# Fitting an antibody to a Sphingobacterium phage protein

Our target was a phage protein from Sphingobacterium: MKKQNSRILDLKEVGFTDLEGNFTAINFDQKDLGNTLFKNAQSIEMDAFAKAIHTDGKAELNEVVEGELISMVQHMYQHRVSQALIETIKKIK

We started from this antibody Fv: VH: QVQLLESGAELARPGASVKLSCKASGYTFTFFDIQWVRQRPGQGLEWIGAIDILDDDTRYSQKFKGKATLTADTSSSTASMQLSSLASEDSAVYYCARIGAFDHYWGQGTSVTVSS VL: DIQMTQSPSSLSASLGGKVTITCKANQDINKYVAWYQHKPGKGPRLLIYYSSLLASGISSRFSGSGSGRDYSFSISNLEPEDAATYYCLQLKYYPLTFGGGTKLEIK

The predicted pose of the binder on its target:
């Protein structure tokens, strides 16, 4: 039997981790991020993802959303903020 | 709503310095770089430089190294540009802007006039 | 540094017509191109971002296209208010670079 695990991006889990392993969460404006993703979405899957980010601050990833999301985020914020988000996305299996 | 509000017009003598300010509102100031752009009368748009506010790191167009100094104050959400050793060719309108892949916001412009 | 070669430097066109302006980058900038309208006494106004996406509140008479190194911007059904100078901007790499501009006159 094949098991299906939800891959969830939760904005509360995105932050900076220093070399000692100390985590500092980034305080995203989830509504602003959701609106930016929604305005610029190029797929139906990204539309749904954007709405969930806007409303819940978390959303399900799939391979379609992940690629589009990484591409959009790359230059969305200051480079360390964008990179923290991209690295979190890539860690979710 | 995102807004960039620039300081008022400046009149300066040759050799002086001026400091222009750009107050940001409606977003998390440290999440985005602030760009500075000028337009001299009858000329095109010129990129001056940018400040990475989170890391307090600056980049300058080669033309403006030594002319412009970019700073930011996170407590007041204000980016500033100091122009030094002013000459008549520095008379221009100066803009601050937040320029990302998907969202671009501009200040209204600050006129700097250098006259003897 | 990225060079943006914008053509033509000036245009004159009739009301109701269509114009096309191009920018060519000296290396791949992956659609990180914006198009701006600039009028004297006003700040630059974003028209097109990410090569082809229409900015909020901008008429669909404005359009953009392109990828890689080659980018185009068009205005259809020209109106008197379209008289302005237009710029491309690349924003993939620092330093950010503007094209040289295209002054559009409406006859």
């Amino acid at each position: 039997m094949k098991k299906q695990n939800s891959r969830i991006l939760d904005l509360k889990e995105v932050g900076f981790t220093d070399l000692e392993g100390n985590f500092t969460a980034i305080n995203f404006d989830q509504k602003d991020l959701g609106n930016t993703l929604f305005k610029n979405a190029q797929s139906i899957e990204m539309d749904a993802f954007a709405k969930a980010i806007h409303t819940d601050g978390k959303a399900e990833l799939n391979e379609v959303v992940e690629g589009e999301l990484i591409s959009m985020v790359q230059h969305m914020y200051q480079h360390r903020v964008s990179q923290a988000l991209i690295e979190t996305i890539k860690k979710i299996k | 709503q995102v807004q960039l509000l620039e300081s008022g017009a400046e009149l300066a003598r040759p050799g002086a310095s001026v400091k222009l300010s750009c107050k940001a509102s409606g977003y998390t100031f440290t999440f985005f770089d602030i760009q500075w752009v000028r337009q001299r009368p009858g000329q095109g748009l010129e990129w001056i430089g940018a400040i990475d506010i989170l890391d307090d790191d600056t980049r300058y167009s080669q033309k403006f190294k030594g002319k412009a100094t970019l700073t930011a104050d996170t407590s007041s959400s204000t980016a500033s540009m100091q122009l030094s050793s002013l000459a008549s060719e520095d008379s221009a309108v100066y803009y601050c802007a937040r320029i990302g892949a998907f969202d671009h916001y501009w200040g209204q412009g600050t006129s700097v006039t250098v006259s003897s | 540094d990225i060079q943006m070669t914008q053509s033509p430097s000036s245009l004159s066109a009739s009301l109701g017509g269509k114009v096309t302006i191009t920018c060519k980058a000296n290396q791949d900038i992956n659609k990180y191109v914006a198009w701006y309208q600039h009028k004297p006494g006003k700040g630059p106004r974003l028209l097109i971002y990410y090569s082809s996406l229409l900015a909020s509140g901008i008429s669909s008479r404005f359009s953009g296209s392109g990828s890689g190194r080659d980018y185009s911007f068009s205005i259809s059904n020209l109106e008197p208010e379209d008289a302005a100078t237009y710029y491309c901007l690349q924003l993939k790499y620092y330093p950010l670079t503007f094209g040289g501009g295209t002054k559009l006159e409406i006859k």

The target's site included helical residues such as T36, K39, N40, M72, H75, R80 and V81, strand residue F16, and loops spanning I26 to F28 and M76 to Q78. Numbering is sequential along each chain, with no antibody scheme applied. Every structure and outcome here was computed, and nothing was measured.

## The heavy-chain loops and the target's H75 to V81 stretch

We began with heavy-chain G to N at position 100, where glycine had only grazed target H75. The predicted bond with the target was stronger, and this variant became the current lead. The asparagine rested against target M76 and hydrogen-bonded to its backbone, probably putting an empty space to use.

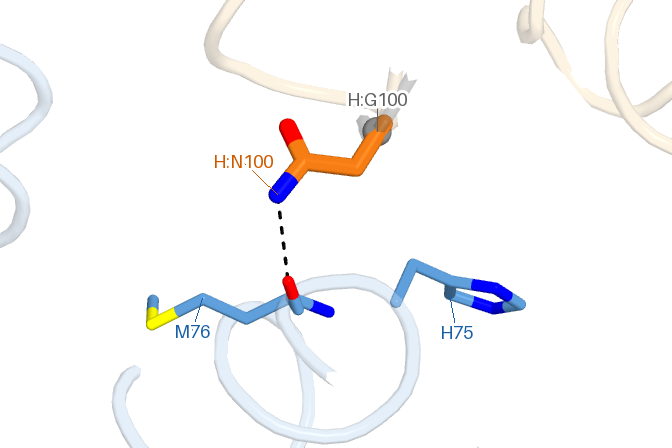
Heavy-chain G to N at position 100, with the old residue gray, the new one orange, and target H75 and M76 blue. Dashes in these pictures mark polar contacts in a single prediction; a bond that most other predictions lack is treated as absent in the text.

The next trial combined heavy-chain F to W at position 31 and F to L at 32 with light-chain Y to H at 49. Heavy-chain F31 had touched target I26, N27, F28, Y77 and V81, and F32 had touched Y77; the light-chain tyrosine had hydrogen-bonded to target N40. The modelled interaction suffered badly. No reliable pose emerged, and no single swap could be blamed.

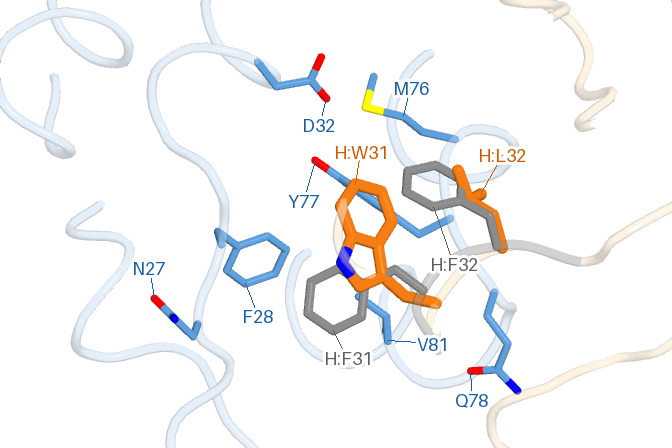
Heavy-chain F to W at 31 and F to L at 32, overlaid on the earlier pose near target F28 and Y77.

Then came heavy-chain D to E at position 33, which had brushed target Q78. Predicted engagement faded. Glutamate made similarly little contact, while heavy-chain D55 lost its hydrogen bond to Q78, so the longer acid may have disturbed its neighbours.

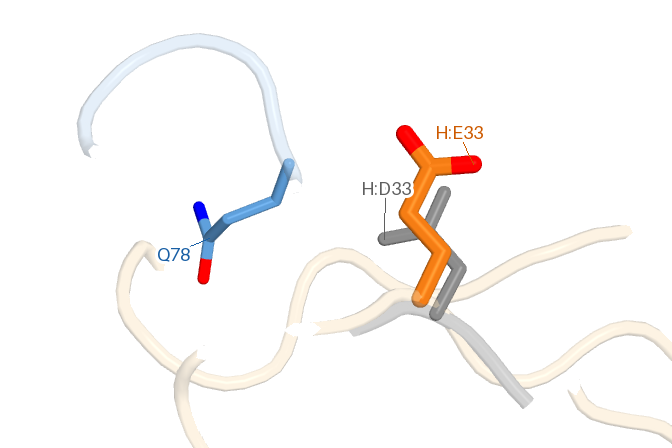
Heavy-chain D to E at 33, beside target Q78.

Three heavy-chain swaps followed: F to V at position 32, D to W at 55 and D to N at 103. The phenylalanine had leaned on target Y77, and the aspartates had formed salt bridges with target R80 and K39, respectively. This variant was predicted to perform far worse than the current lead. Its placement was uncertain, though losing both charges may have contributed.

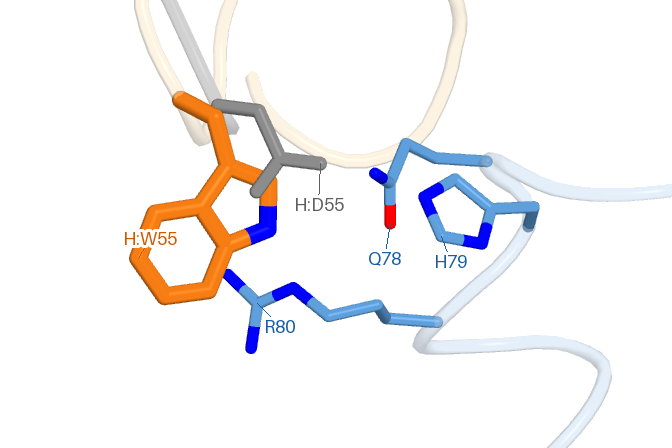
Heavy-chain D to W at 55, overlaid on the earlier pose near target Q78 and R80.

Next, heavy-chain D to H at position 52 accompanied light-chain Y to K at 32. The originals had hydrogen-bonded to target Q78 and H75, respectively. Computed binding was far weaker. Both replacements touched the same partners without those hydrogen bonds, and either loss might have mattered.

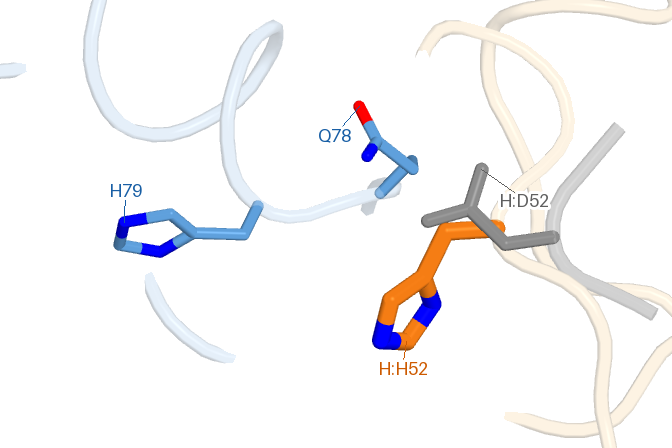
Heavy-chain D to H at 52, beside target Q78 and H79.

What about heavy-chain F to S at position 31, where the ring lay against target I26 to F28, Y77 and V81? The predicted interaction suffered. Serine kept only the V81 contact and a backbone hydrogen bond with target Q78, apparently offering nothing to replace the lost packing.

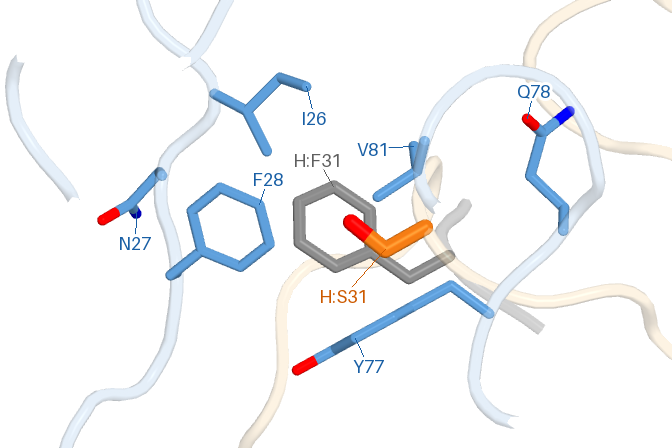
Heavy-chain F to S at 31, among target I26, F28, Y77 and V81.

Heavy-chain D to Y at position 55 replaced an acid that had paired with target R80 and hydrogen-bonded to Q78. Modelled engagement fell sharply. There was no dependable pose to inspect, but a bulky neutral ring was plausibly a poor substitute for a small acid beside arginine.

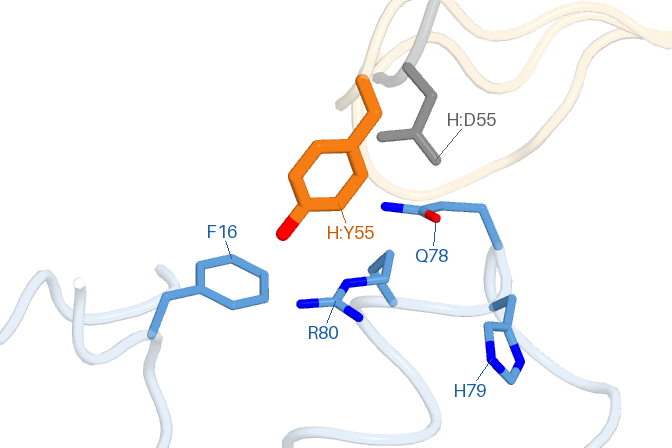
Heavy-chain D to Y at 55, near target Q78 and R80.

Another trial made heavy-chain swaps of F to N at position 31, F to Y at 32 and A to L at 101. The rings had covered the target patch around F28 and Y77, and alanine had shared a backbone hydrogen bond with target H75. In the prediction, this variant outperformed the current lead, and all three swaps were kept.

Heavy-chain N31 and T28 now hydrogen-bonded to target N27, Y32 retained the contact with target Y77, and L101 added packing against target H75. These gains may together have outweighed the ring lost at 31.

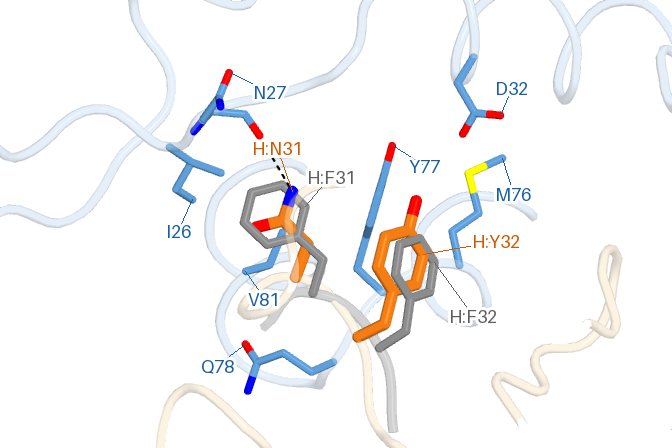
Heavy-chain F to N at 31 and F to Y at 32, near target N27 and Y77.

## The flanks at target F16 and N40

We turned to heavy-chain L to W at position 54, where leucine had nestled against target F16, Q78 and R80. The predicted bond was weaker than in the current lead. Tryptophan kept F16 but traded the others for target T24 and I26, suggesting it was too large for leucine's seat.

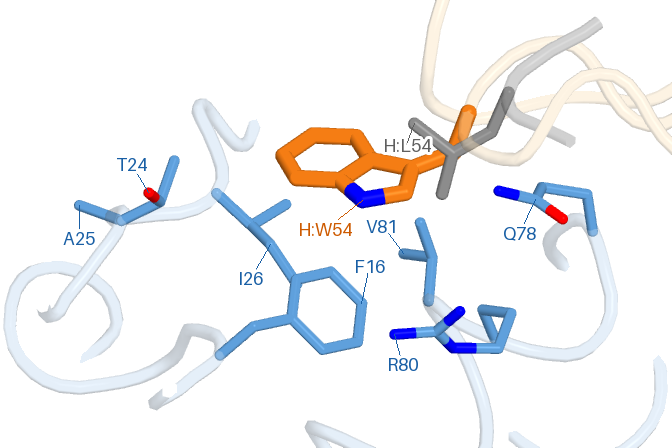
Heavy-chain L to W at 54, among target F16, T24, I26 and R80.

The light-chain swaps Y to L at position 32 and L to R at 53 came together. Tyrosine had touched and hydrogen-bonded to target H75, while leucine had scarcely reached target N40. The computed interaction benefited, and both joined the current lead. Light-chain L32 still touched H75, and R53 gained a hydrogen bond to N40. Arginine's long polar reach may have helped, though neither swap was tested alone.

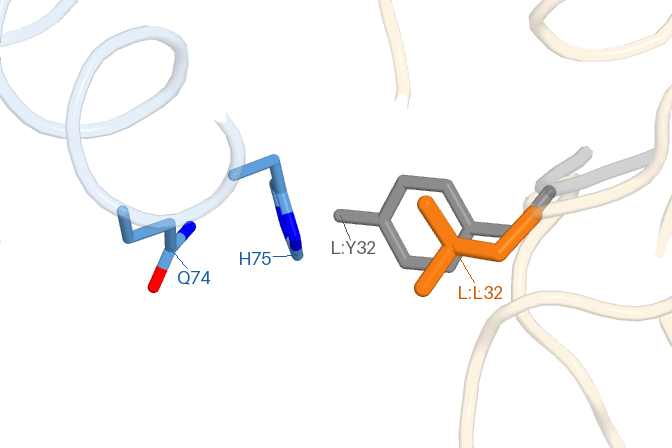
Light-chain Y to L at 32, beside target Q74 and H75.

Heavy-chain L to W at position 54 then returned, with heavy-chain D to Y at 57 and D to S at 103. Leucine had still sat by target F16, Q78 and R80; D57 had no steady partner, and D103 by now only skimmed target T36. Predicted engagement faded. Tryptophan again shifted toward target T24 and I26, a likely cost despite a backbone hydrogen bond to Q78. The other replacements made no lasting contact.

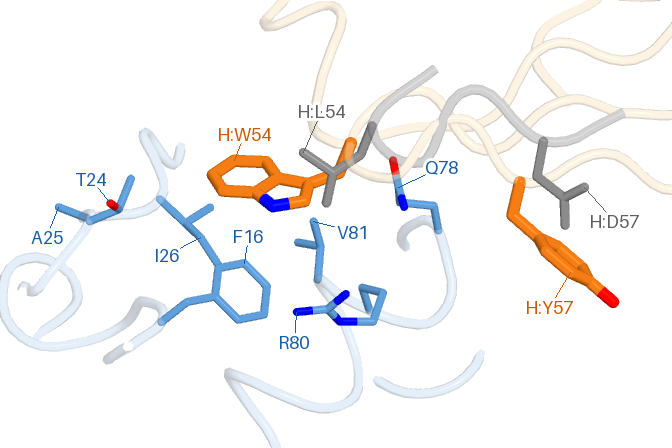
Heavy-chain L to W at 54 and D to Y at 57, with target F16, I26 and Q78.

The following trial applied heavy-chain L to W at position 54 alone, replacing that same leucine. It performed worse in the model than the current lead. The ring again met target F16, T24 and I26. As in both earlier cases, heavy-chain T28 lost a hydrogen bond to target N27, hinting that the bulk unsettled a neighbouring loop.

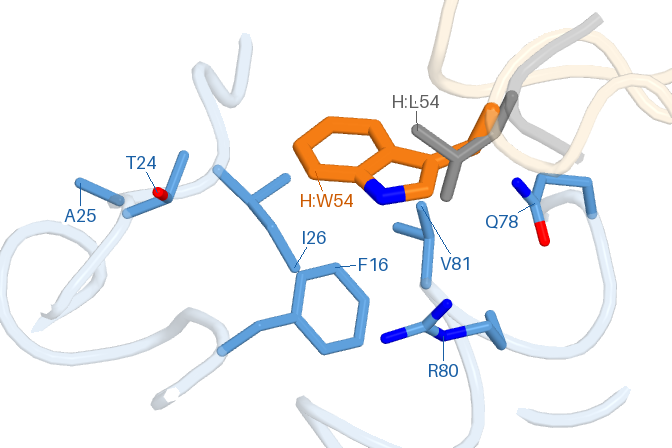
Heavy-chain L to W at 54, near target F16, T24 and I26.

## Around target M76, Y77 and Q78

Next was heavy-chain D to S at position 33, at the fringe of target Q78. Predicted binding was stronger, making this the current lead. Serine itself hardly touched Q78, but the backbones of heavy-chain I53 and L54 gained hydrogen bonds to it, while heavy-chain D52 lost its own. Given glutamate's earlier result, a smaller, neutral residue perhaps let Q78 settle against the loop.

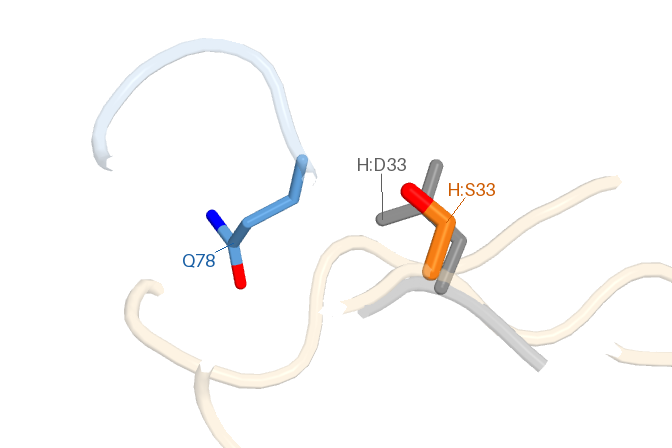
Heavy-chain D to S at 33, beside target Q78.

Heavy-chain F to L at position 102 replaced a ring lying across target T36, N40, M72 and M76. The modelled interaction suffered. Leucine kept the first three but missed M76, probably lacking the breadth to span this surface.

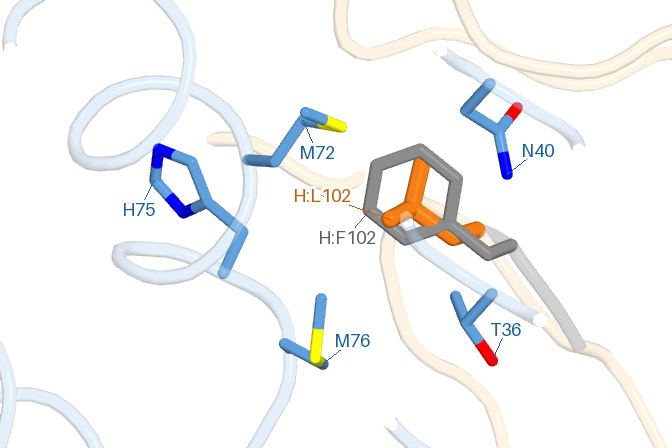
Heavy-chain F to L at 102, among target T36, N40, M72 and M76.

We then had heavy-chain N to Y at position 31 and D to S at 55, plus light-chain Y to N at 49. The asparagine had hydrogen-bonded to target N27's backbone and the tyrosine to target N40; the aspartate now only brushed target Q78 and R80. Computed engagement dropped steeply. Without a trustworthy pose, the contacts could not explain why.

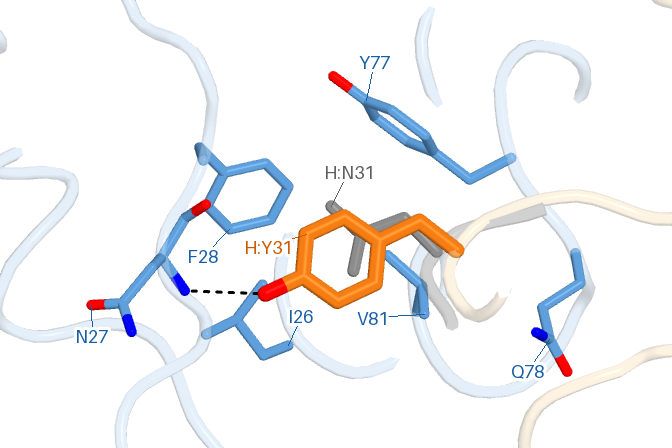
Heavy-chain N to Y at 31, near target N27, F28 and V81.

Heavy-chain Y to D at position 32 changed the ring resting on target Y77. The variant was predicted to perform far worse than the current lead. The residue gained a backbone hydrogen bond to target Q78 but lost Y77, and nearby contacts rearranged. A small acid seemingly could not replace aromatic packing.

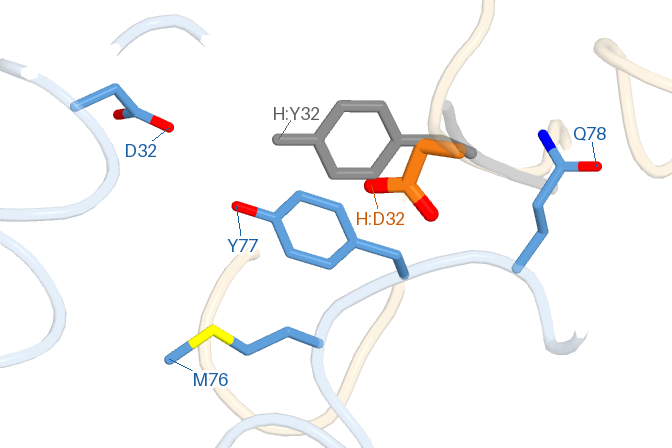
Heavy-chain Y to D at 32, near target Y77 and Q78.

Another trial combined heavy-chain T to V at position 30, Y to Q at 32 and L to Q at 54. On the target, threonine had grazed Q78 and V81, tyrosine had met Y77, and leucine had touched F16 and R80. The predicted bond was far weaker. Valine changed little; heavy-chain Q32 kept target Y77 and hydrogen-bonded to M76's backbone, while heavy-chain Q54 kept target F16 but lost R80. Polar glutamines may have packed less well, though the swaps could not be separated.

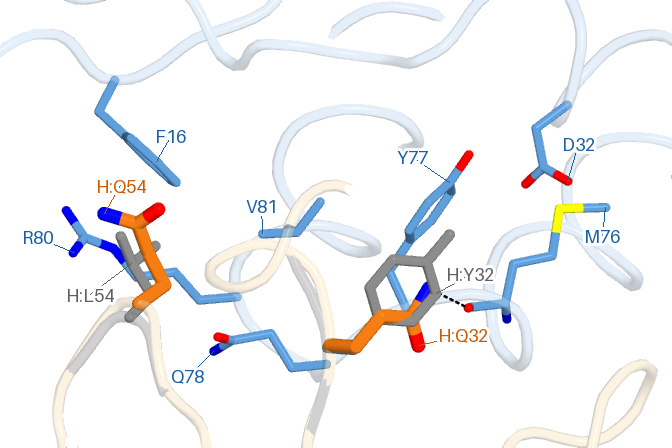
Heavy-chain L to Q at 54 and Y to Q at 32, near target F16, M76 and Y77.

## The whole interface

The best design, predicted to bind far better than the start, carried heavy-chain N31, Y32, S33, N100 and L101 with light-chain L32 and R53: VH: QVQLLESGAELARPGASVKLSCKASGYTFTNYSIQWVRQRPGQGLEWIGAIDILDDDTRYSQKFKGKATLTADTSSSTASMQLSSLASEDSAVYYCARINLFDHYWGQGTSVTVSS VL: DIQMTQSPSSLSASLGGKVTITCKANQDINKLVAWYQHKPGKGPRLLIYYSSRLASGISSRFSGSGSGRDYSFSISNLEPEDAATYYCLQLKYYPLTFGGGTKLEIK

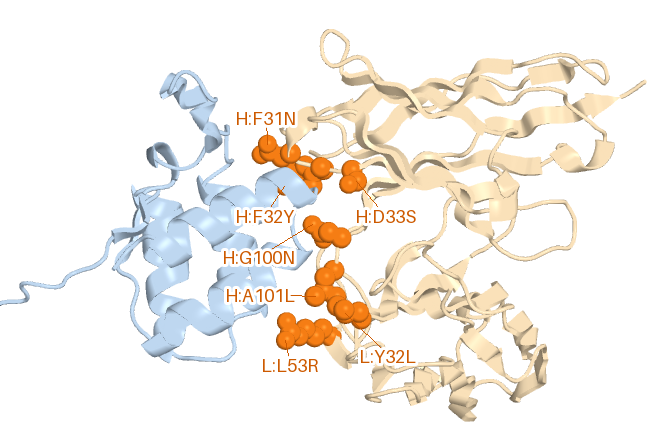
The final complex, with the target pale blue, the binder pale orange and the changed side chains as orange spheres.

So what did this target want? The predictions favored aromatic rings at heavy-chain 32, against target Y77, and heavy-chain 102, across target M72 and M76. Also on the heavy chain, they favored asparagine at 100 to reach target M76's backbone, a small neutral residue at 33, and leucine at 54 beside target F16.

Other preferences rested on grouped swaps: hydrogen-bonding side chains at heavy-chain 31 for target N27 and at light-chain 49 and 53 for target N40, and leucines at heavy-chain 101 and light-chain 32 around target H75.

The heavy-chain choices the predictions argued against were serine at 31, aspartate at 32, glutamate at 33, leucine at 102, and bulky aromatics at 54 or 55.